Biochemist: An exposed loop tyrosine stands out in this site on the YdhG-like domain-containing protein, near a strand bearing more aromatic side chains.

The target sequence is: MQTDCTEPRTIDEYISAFPQDVQQILEKIRITIQTAAPEAKETITYRIPTFTLGGSLVHFAAFKKHIGFYPTPTGIERFKKELSAFKGAKGSVKFPLNEPIPYALISEIVRFRVRENLERGNAGGQQKKDQAG

The starting minibinder is: DEIDFKKLSDAERKKAMRKAIRAMEKAARRLEKGEKVDEDAIFELIAEILQFHERYQDKPKFKELMKKFDRKANNFMAVLWIKFIIKFFNQ

Modelled complex:
Amino acid sequence: MQTDCTEPRTIDEYISAFPQDVQQILEKIRITIQTAAPEAKETITYRIPTFTLGGSLVHFAAFKKHIGFYPTPTGIERFKKELSAFKGAKGSVKFPLNEPIPYALISEIVRFRVRENLERGNAGGQQKKDQAG
Amino acid sequence: DEIDFKKLSDAERKKAMRKAIRAMEKAARRLEKGEKVDEDAIFELIAEILQFHERYQDKPKFKELMKKFDRKANNFMAVLWIKFIIKFFNQ
């Protein structure tokens, strides 16, 4: 079994592979997410930065000309108006690197995803309607 | 569960699979050589992979396939490898 020294194991390692100006943007996105979701855990899934809080929370990745932000389809759907200025796809949105990154909007989306995940955890603890007891 | 399994012997299925894998590796090598990489396609594929992961992460066959994932590949190769896994696992 060989260890792959090009595979990022942490978000720090992922970010370190980019030019310094991109690193600053990625770090600020990371901090924005951490601040909005202080209990979320950092990891790498499919080689991209991932935050989890009772399941997948959000992901992000850097491309040559944009940031890909992946807040799940419900996150995209809830903020469709605010995201209308940006191009996107199912469960994803692009933030061009040559334009300001909307950090405040990212924070709002993450806070929504936190609430959504916590509500699913509470509903899961209740499971089904156990009225028949 | 496609037509190929009903009409082919085990040896023929293995041969067909190896042939498909070589074709995918050839396509991946072309993309690695600095051929134009369609970043929009990769961006969209990542969203599909994440949704697919959410749906199938507990399936033993999916877990087995993901263990064969090439960890030496860069992000570009990882996306291509996951695309191959999705195609193989799905119809």

Structural biologist: Every complex here is a model, and every binding outcome a prediction drawn from it. That tyrosine is the target's Tyr46. The binder approaches mainly through its second helix, which also meets target Phe63 and Tyr70.

Biochemist: What happens with Glu39→Asp/Ala47→Ser/Asn74→Ser in the binder?

Structural biologist: Predicted affinity is higher, so this becomes the running best. Ser47 keeps alanine's contact with target Tyr70 and adds hydrogen bonds to Ser92 and the Lys90 backbone. Asp39 preserves the hydrogen bond to the target's Lys64 backbone, and position 74 still grazes Arg47. The new hydroxyl plausibly helps, but the pose shifts and no mutation is isolated.

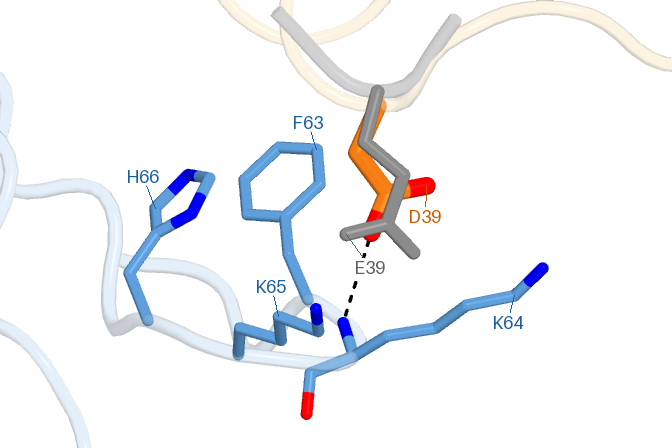
Glu39→Asp beside target Phe63 and Lys64, with the old side chain gray, the new one orange and target residues blue. Here and below, any dashes link polar atoms that lie close in one sampled model; some don't hold up in repeat predictions, and the text doesn't count them.

Biochemist: And Asn75→Pro on top of that?

Structural biologist: It is computed to be favorable and is kept. Asn75 brushes target Tyr46 and Arg47, whereas proline has no lasting contact. Elsewhere, binder Glu54 reaches target Thr72 and pairs with Arg113. Proline may help indirectly by stiffening the start of the fourth helix.

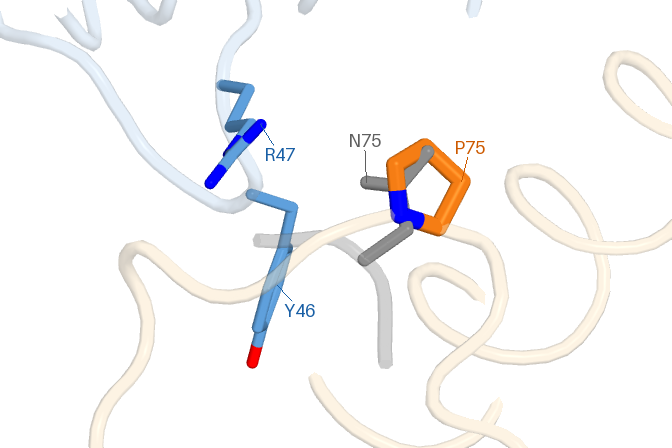
Asn75→Pro near target Tyr46 and Arg47.

Biochemist: What about Ser9→Lys/Ala27→Val/Gln51→Asn?

Structural biologist: Computed binding goes up, and all three carry forward. Positions 9 and 27 stay off the interface, while Asn51 retains target Pro73 but releases Lys90. Binder Phe69 and Ala78 replace His53 against target Tyr46, and binder Arg71 meets Thr45, although the Glu54 salt bridge disappears. That rearrangement may explain the gain.

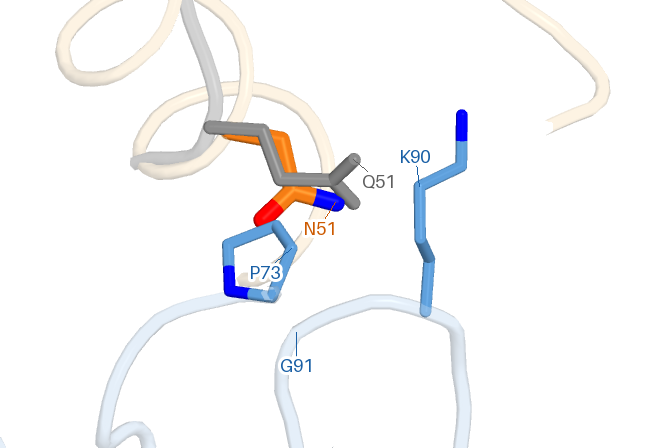
Gln51→Asn with target Pro73, Lys90 and Gly91.

Biochemist: How does Asp1→His/Phe43→Val/Pro75→Ile compare?

Structural biologist: Predicted affinity is far lower, so it is dropped. Binder Phe43 spans a patch including target Phe63, Gly68, Tyr70, Val93 and Lys94; valine reaches only Phe63 and Lys94. Binder Ser47 also loses its bond to Ser92. Ile75 gains target Tyr46, and position 1 touches nothing. The underfilled patch is the likeliest cause.

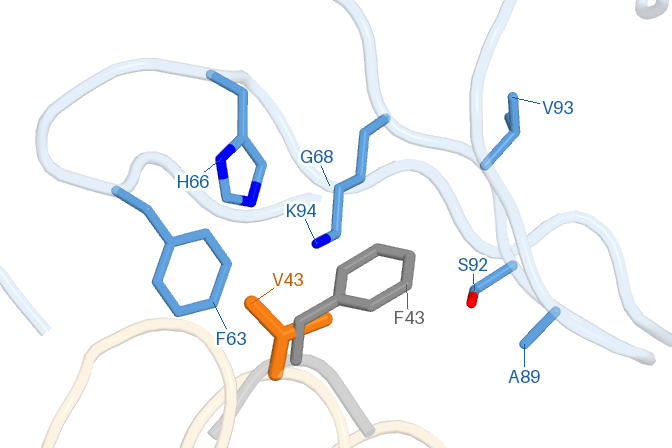
Phe43→Val among target Phe63, Gly68, Val93 and Lys94.

Biochemist: What does Ile49→Val do alone?

Structural biologist: It is expected to be a weaker binder than the running best, which stays. Both side chains touch target Tyr46, but valine is a carbon smaller and presumably covers the ring less well. Binder His53 returning to that tyrosine does not compensate.

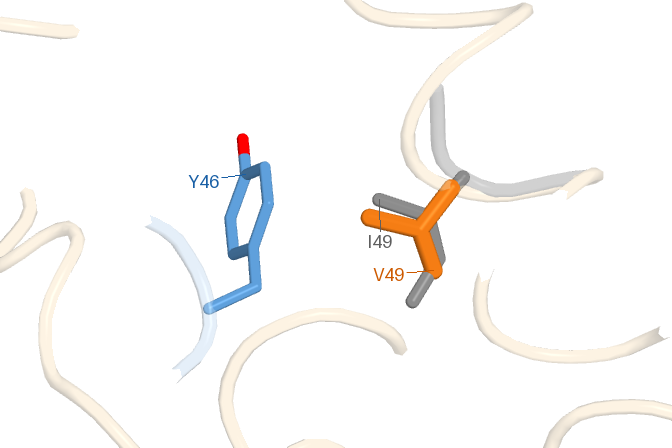
Ile49→Val against target Tyr46.

Biochemist: Next is Ile3→Asp/Gln57→Lys/Asp58→Glu.

Structural biologist: Computed binding goes down sharply, and the set is discarded. Position 57 loses its slight touch on target Arg120, position 58 leaves Lys128, and position 3 remains away. Binder Phe69 and Arg71 also come off target Tyr46 and Thr45, suggesting that the loop carrying them is disturbed.

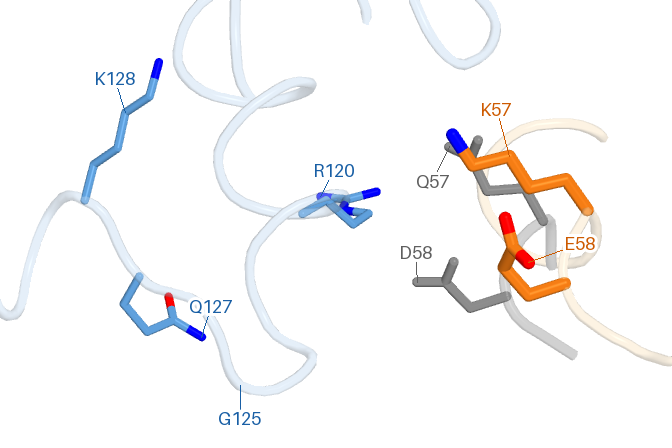
Gln57→Lys/Asp58→Glu near target Arg120 and Lys128.

Biochemist: And Ile46→Ala/Gln57→Asn/Lys72→Met?

Structural biologist: That is computed to be strongly unfavorable and is not kept. Alanine still touches target Tyr70 but cannot reach Ile48, probably leaving a hydrophobic gap. Met72 lacks lysine's hydrogen bond to the target's Arg9 backbone, and Asn57 misses Arg120. The pose moves, and binder Arg71 loses its backbone hydrogen bond with Tyr46.

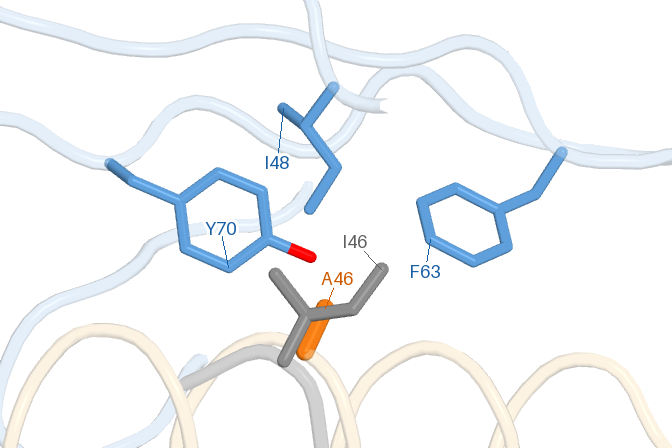
Ile46→Ala facing target Ile48, Phe63 and Tyr70.

Biochemist: What comes of Ile3→Phe/Leu50→Gln/Asp58→Trp?

Structural biologist: A much weaker binder is expected, so the running best holds. Leu50 lies among target Tyr46, His59 and Tyr70, while glutamine retains only His59; a polar amide likely suits those rings poorly. Trp58 trades target Lys128 for Arg120, Phe3 makes no contact, and the binder shifts.

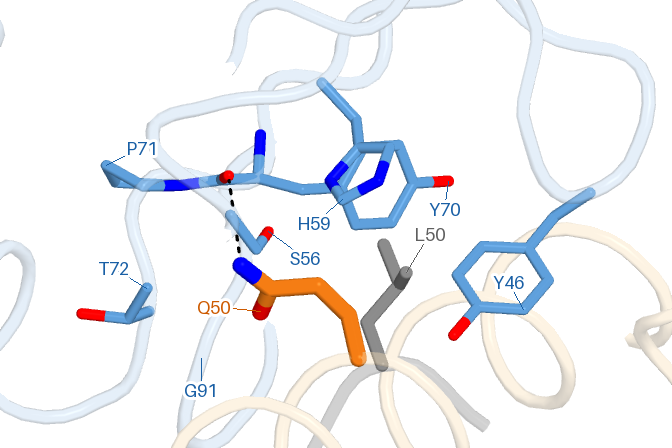
Leu50→Gln among target Tyr46, His59 and Tyr70.

Biochemist: How about Gln57→Lys/Asp58→Gln/Arg71→Lys?

Structural biologist: Predicted affinity is much lower, and none carries forward. Arg71 rests against target Thr45 and hydrogen-bonds to Ser56 and the Tyr46 backbone. Lysine holds none of these, so charge alone seems insufficient. Gln58 also leaves target Lys128, and Lys57 sits near the similarly charged Arg120, so the blame may be shared.

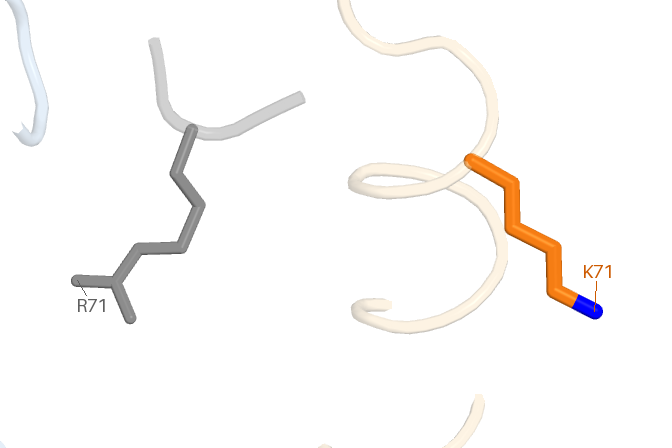
Arg71→Lys, with the old binder laid onto the new pose and no target residue close enough to draw.

Biochemist: What follows from Ile42→Phe/Ser74→Lys?

Structural biologist: Computed binding goes down steeply, and both are dropped. Phe42 touches target Phe63 as isoleucine does, but Lys74 loses serine's contact with Arg47. The pose shifts, pulling binder Ile46, Phe69 and Arg71 from target Ile48, Tyr46 and Thr45. Extra bulk or charge repulsion could be responsible.

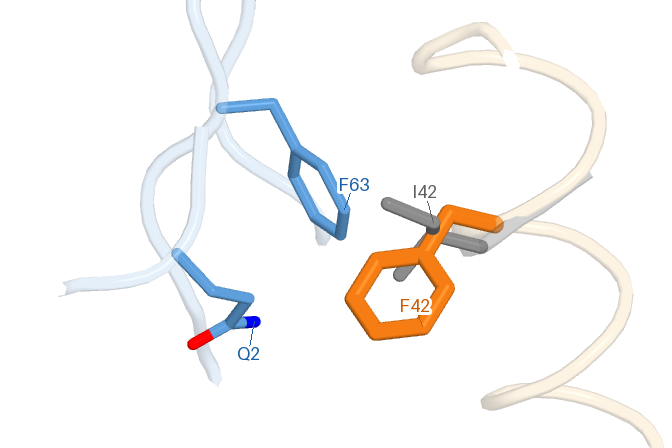
Ile42→Phe beside target Gln2 and Phe63.

Biochemist: And Glu2→His/Asn51→Leu?

Structural biologist: The pair is computed to be unfavorable and is set aside. Position 2 stays clear of the target, while Leu51 keeps target Pro73 and adds Lys90 in a shifted pose. The contacts offer no clear explanation.

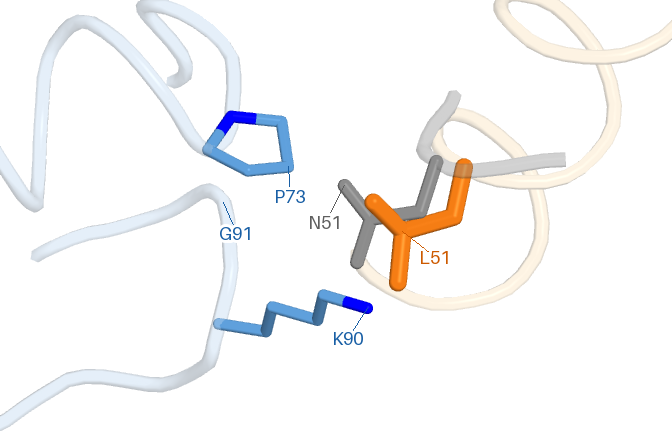
Asn51→Leu near target Pro73 and Lys90.

Biochemist: What about Ile3→Leu/Leu50→Ile/Glu54→Tyr?

Structural biologist: Predicted affinity is lower, leaving the running best unchanged. Ile50 meets the same target rings as leucine, Tyr54 still touches Thr72, and Leu3 is off the interface. Yet binder Ile46, Phe69 and Arg71 lose packing contacts, so the new shapes may seat the binder less well.

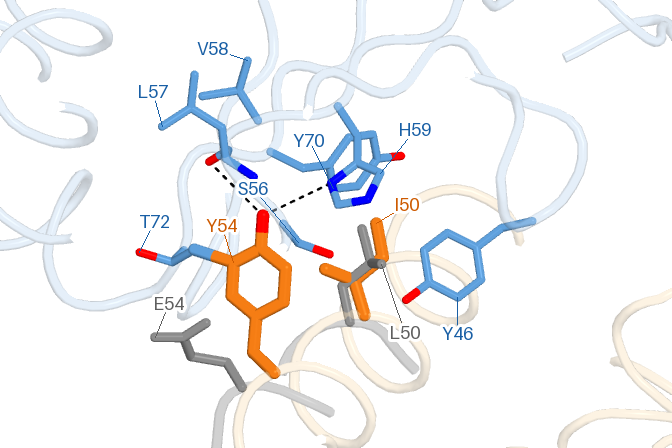
Leu50→Ile/Glu54→Tyr with target Tyr46, His59, Tyr70 and Thr72.

Biochemist: What does Asn51→Val do by itself?

Structural biologist: It is expected to be a weaker binder, so asparagine stays. Valine still touches target Pro73, but the pose moves and binder Arg71 and Ala78 let go of the Thr45–Tyr46 stretch. Together with the leucine trial, this suggests that a hydrophobic side chain brings no advantage here.

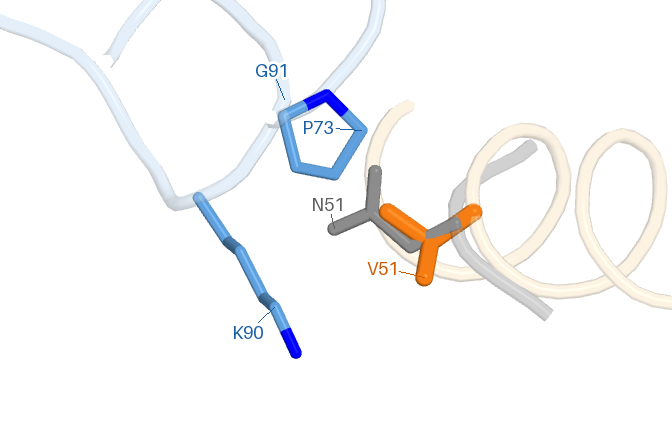
Asn51→Val near target Pro73 and Lys90.

Biochemist: How does Phe43→Trp/Asp58→Met/Phe69→Gln fare?

Structural biologist: It is computed to be highly unfavorable and is discarded. Tryptophan gains target Phe69 but loses Gly88 and Val93, and binder Ile46 and Ser47 lift off Tyr70 as the pose shifts. Binder Gln69 gives up Tyr46, which Met58 only skims after leaving Lys128. The larger ring may overfill the patch, though the trial cannot isolate that.

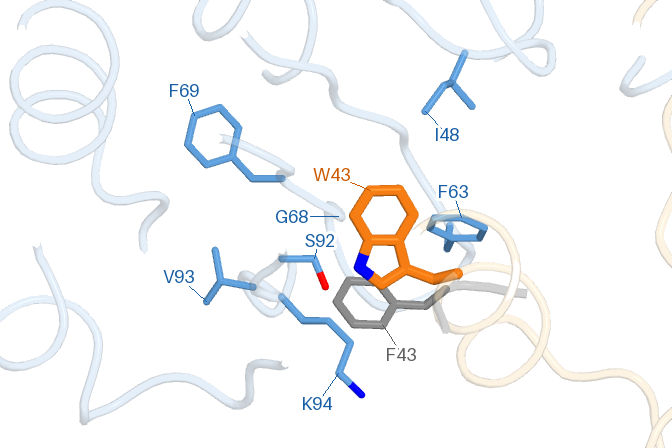
Phe43→Trp among target Phe63, Gly68, Phe69 and Val93.

Biochemist: And Leu50→Tyr/Asn51→Pro/Pro75→Glu?

Structural biologist: Computed binding goes down a long way, so these are not kept. Tyr50 retains leucine's partners and adds hydrogen bonds to the target's Thr72 and Gly91 backbone. Pro51 still meets Pro73, and Glu75 only grazes Arg47. However, the pose shifts and binder Ser47 leaves Tyr70. Tyrosine may crowd the site, or proline may distort the helix.

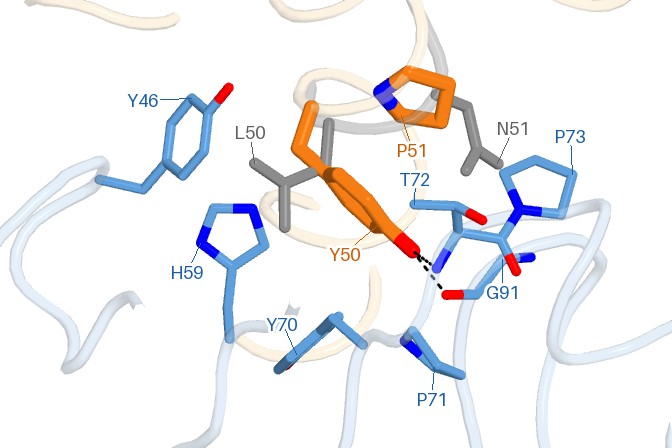
Leu50→Tyr/Asn51→Pro with target Tyr46, Tyr70, Thr72, Pro73 and Gly91.

Biochemist: What happens with Gln57→Lys/Lys72→Arg?

Structural biologist: Predicted affinity is higher, making this the running best. Lys57 lies more closely against target Arg120 despite their like charges. Arg72 exchanges the Arg9 backbone bond for glancing contacts with target Ile44, Tyr46 and Arg47. These changes hardly explain the gain. Unlike the earlier Lys57 variants, though, this one retains binder Asp58, whose salt bridge to Arg120 may offset the repulsion.

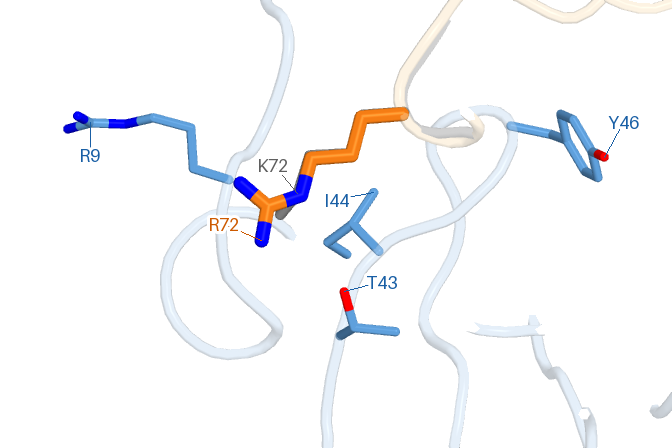
Lys72→Arg near target Arg9, Ile44 and Tyr46.

Biochemist: Which design is best overall?

Structural biologist: That one, which is expected to be a far stronger binder than the start and has a confidently modeled interface. It carries Ser9→Lys/Ala27→Val/Glu39→Asp/Ala47→Ser/Gln51→Asn/Gln57→Lys/Lys72→Arg/Asn74→Ser/Asn75→Pro.

Its sequence is: DEIDFKKLKDAERKKAMRKAIRAMEKVARRLEKGEKVDDDAIFELISEILNFHERYKDKPKFKELMKKFDRRASPFMAVLWIKFIIKFFNQ

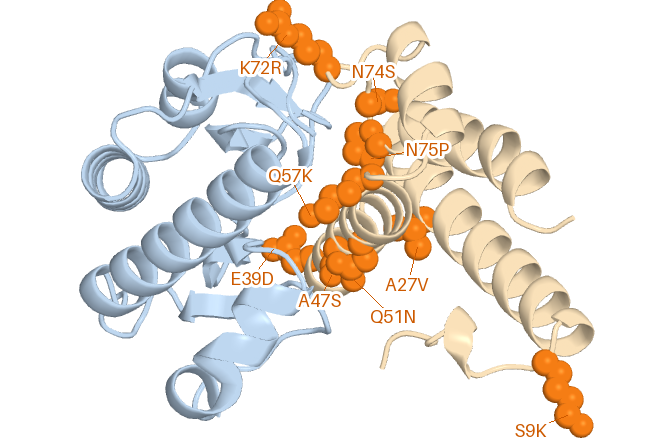
The final complex, with the target pale blue, the binder pale orange and side chains that differ from the start as orange spheres.

Biochemist: So what does this target want from a binder?

Structural biologist: The predictions favor a closely fitted hydrophobic face on the second helix: Phe43 across the patch around target Gly68, Ile42 against Phe63, Ile46 against Ile48 and Tyr70, and Leu50 between the tyrosines. Binder Ile49, Phe69 and Ala78 surround target Tyr46, with Arg71 holding its backbone.

At the rim, they favor small polar side chains at binder positions 47 and 51, proline at 75, and acids at 32, 40 and 58 facing target Arg47, Lys94 and Arg120. They disfavor shrinking, enlarging or adding polarity to the central hydrophobic residues, replacing Asp58, and pulling Arg71 off the target's loop, although most of that evidence comes from combined mutations.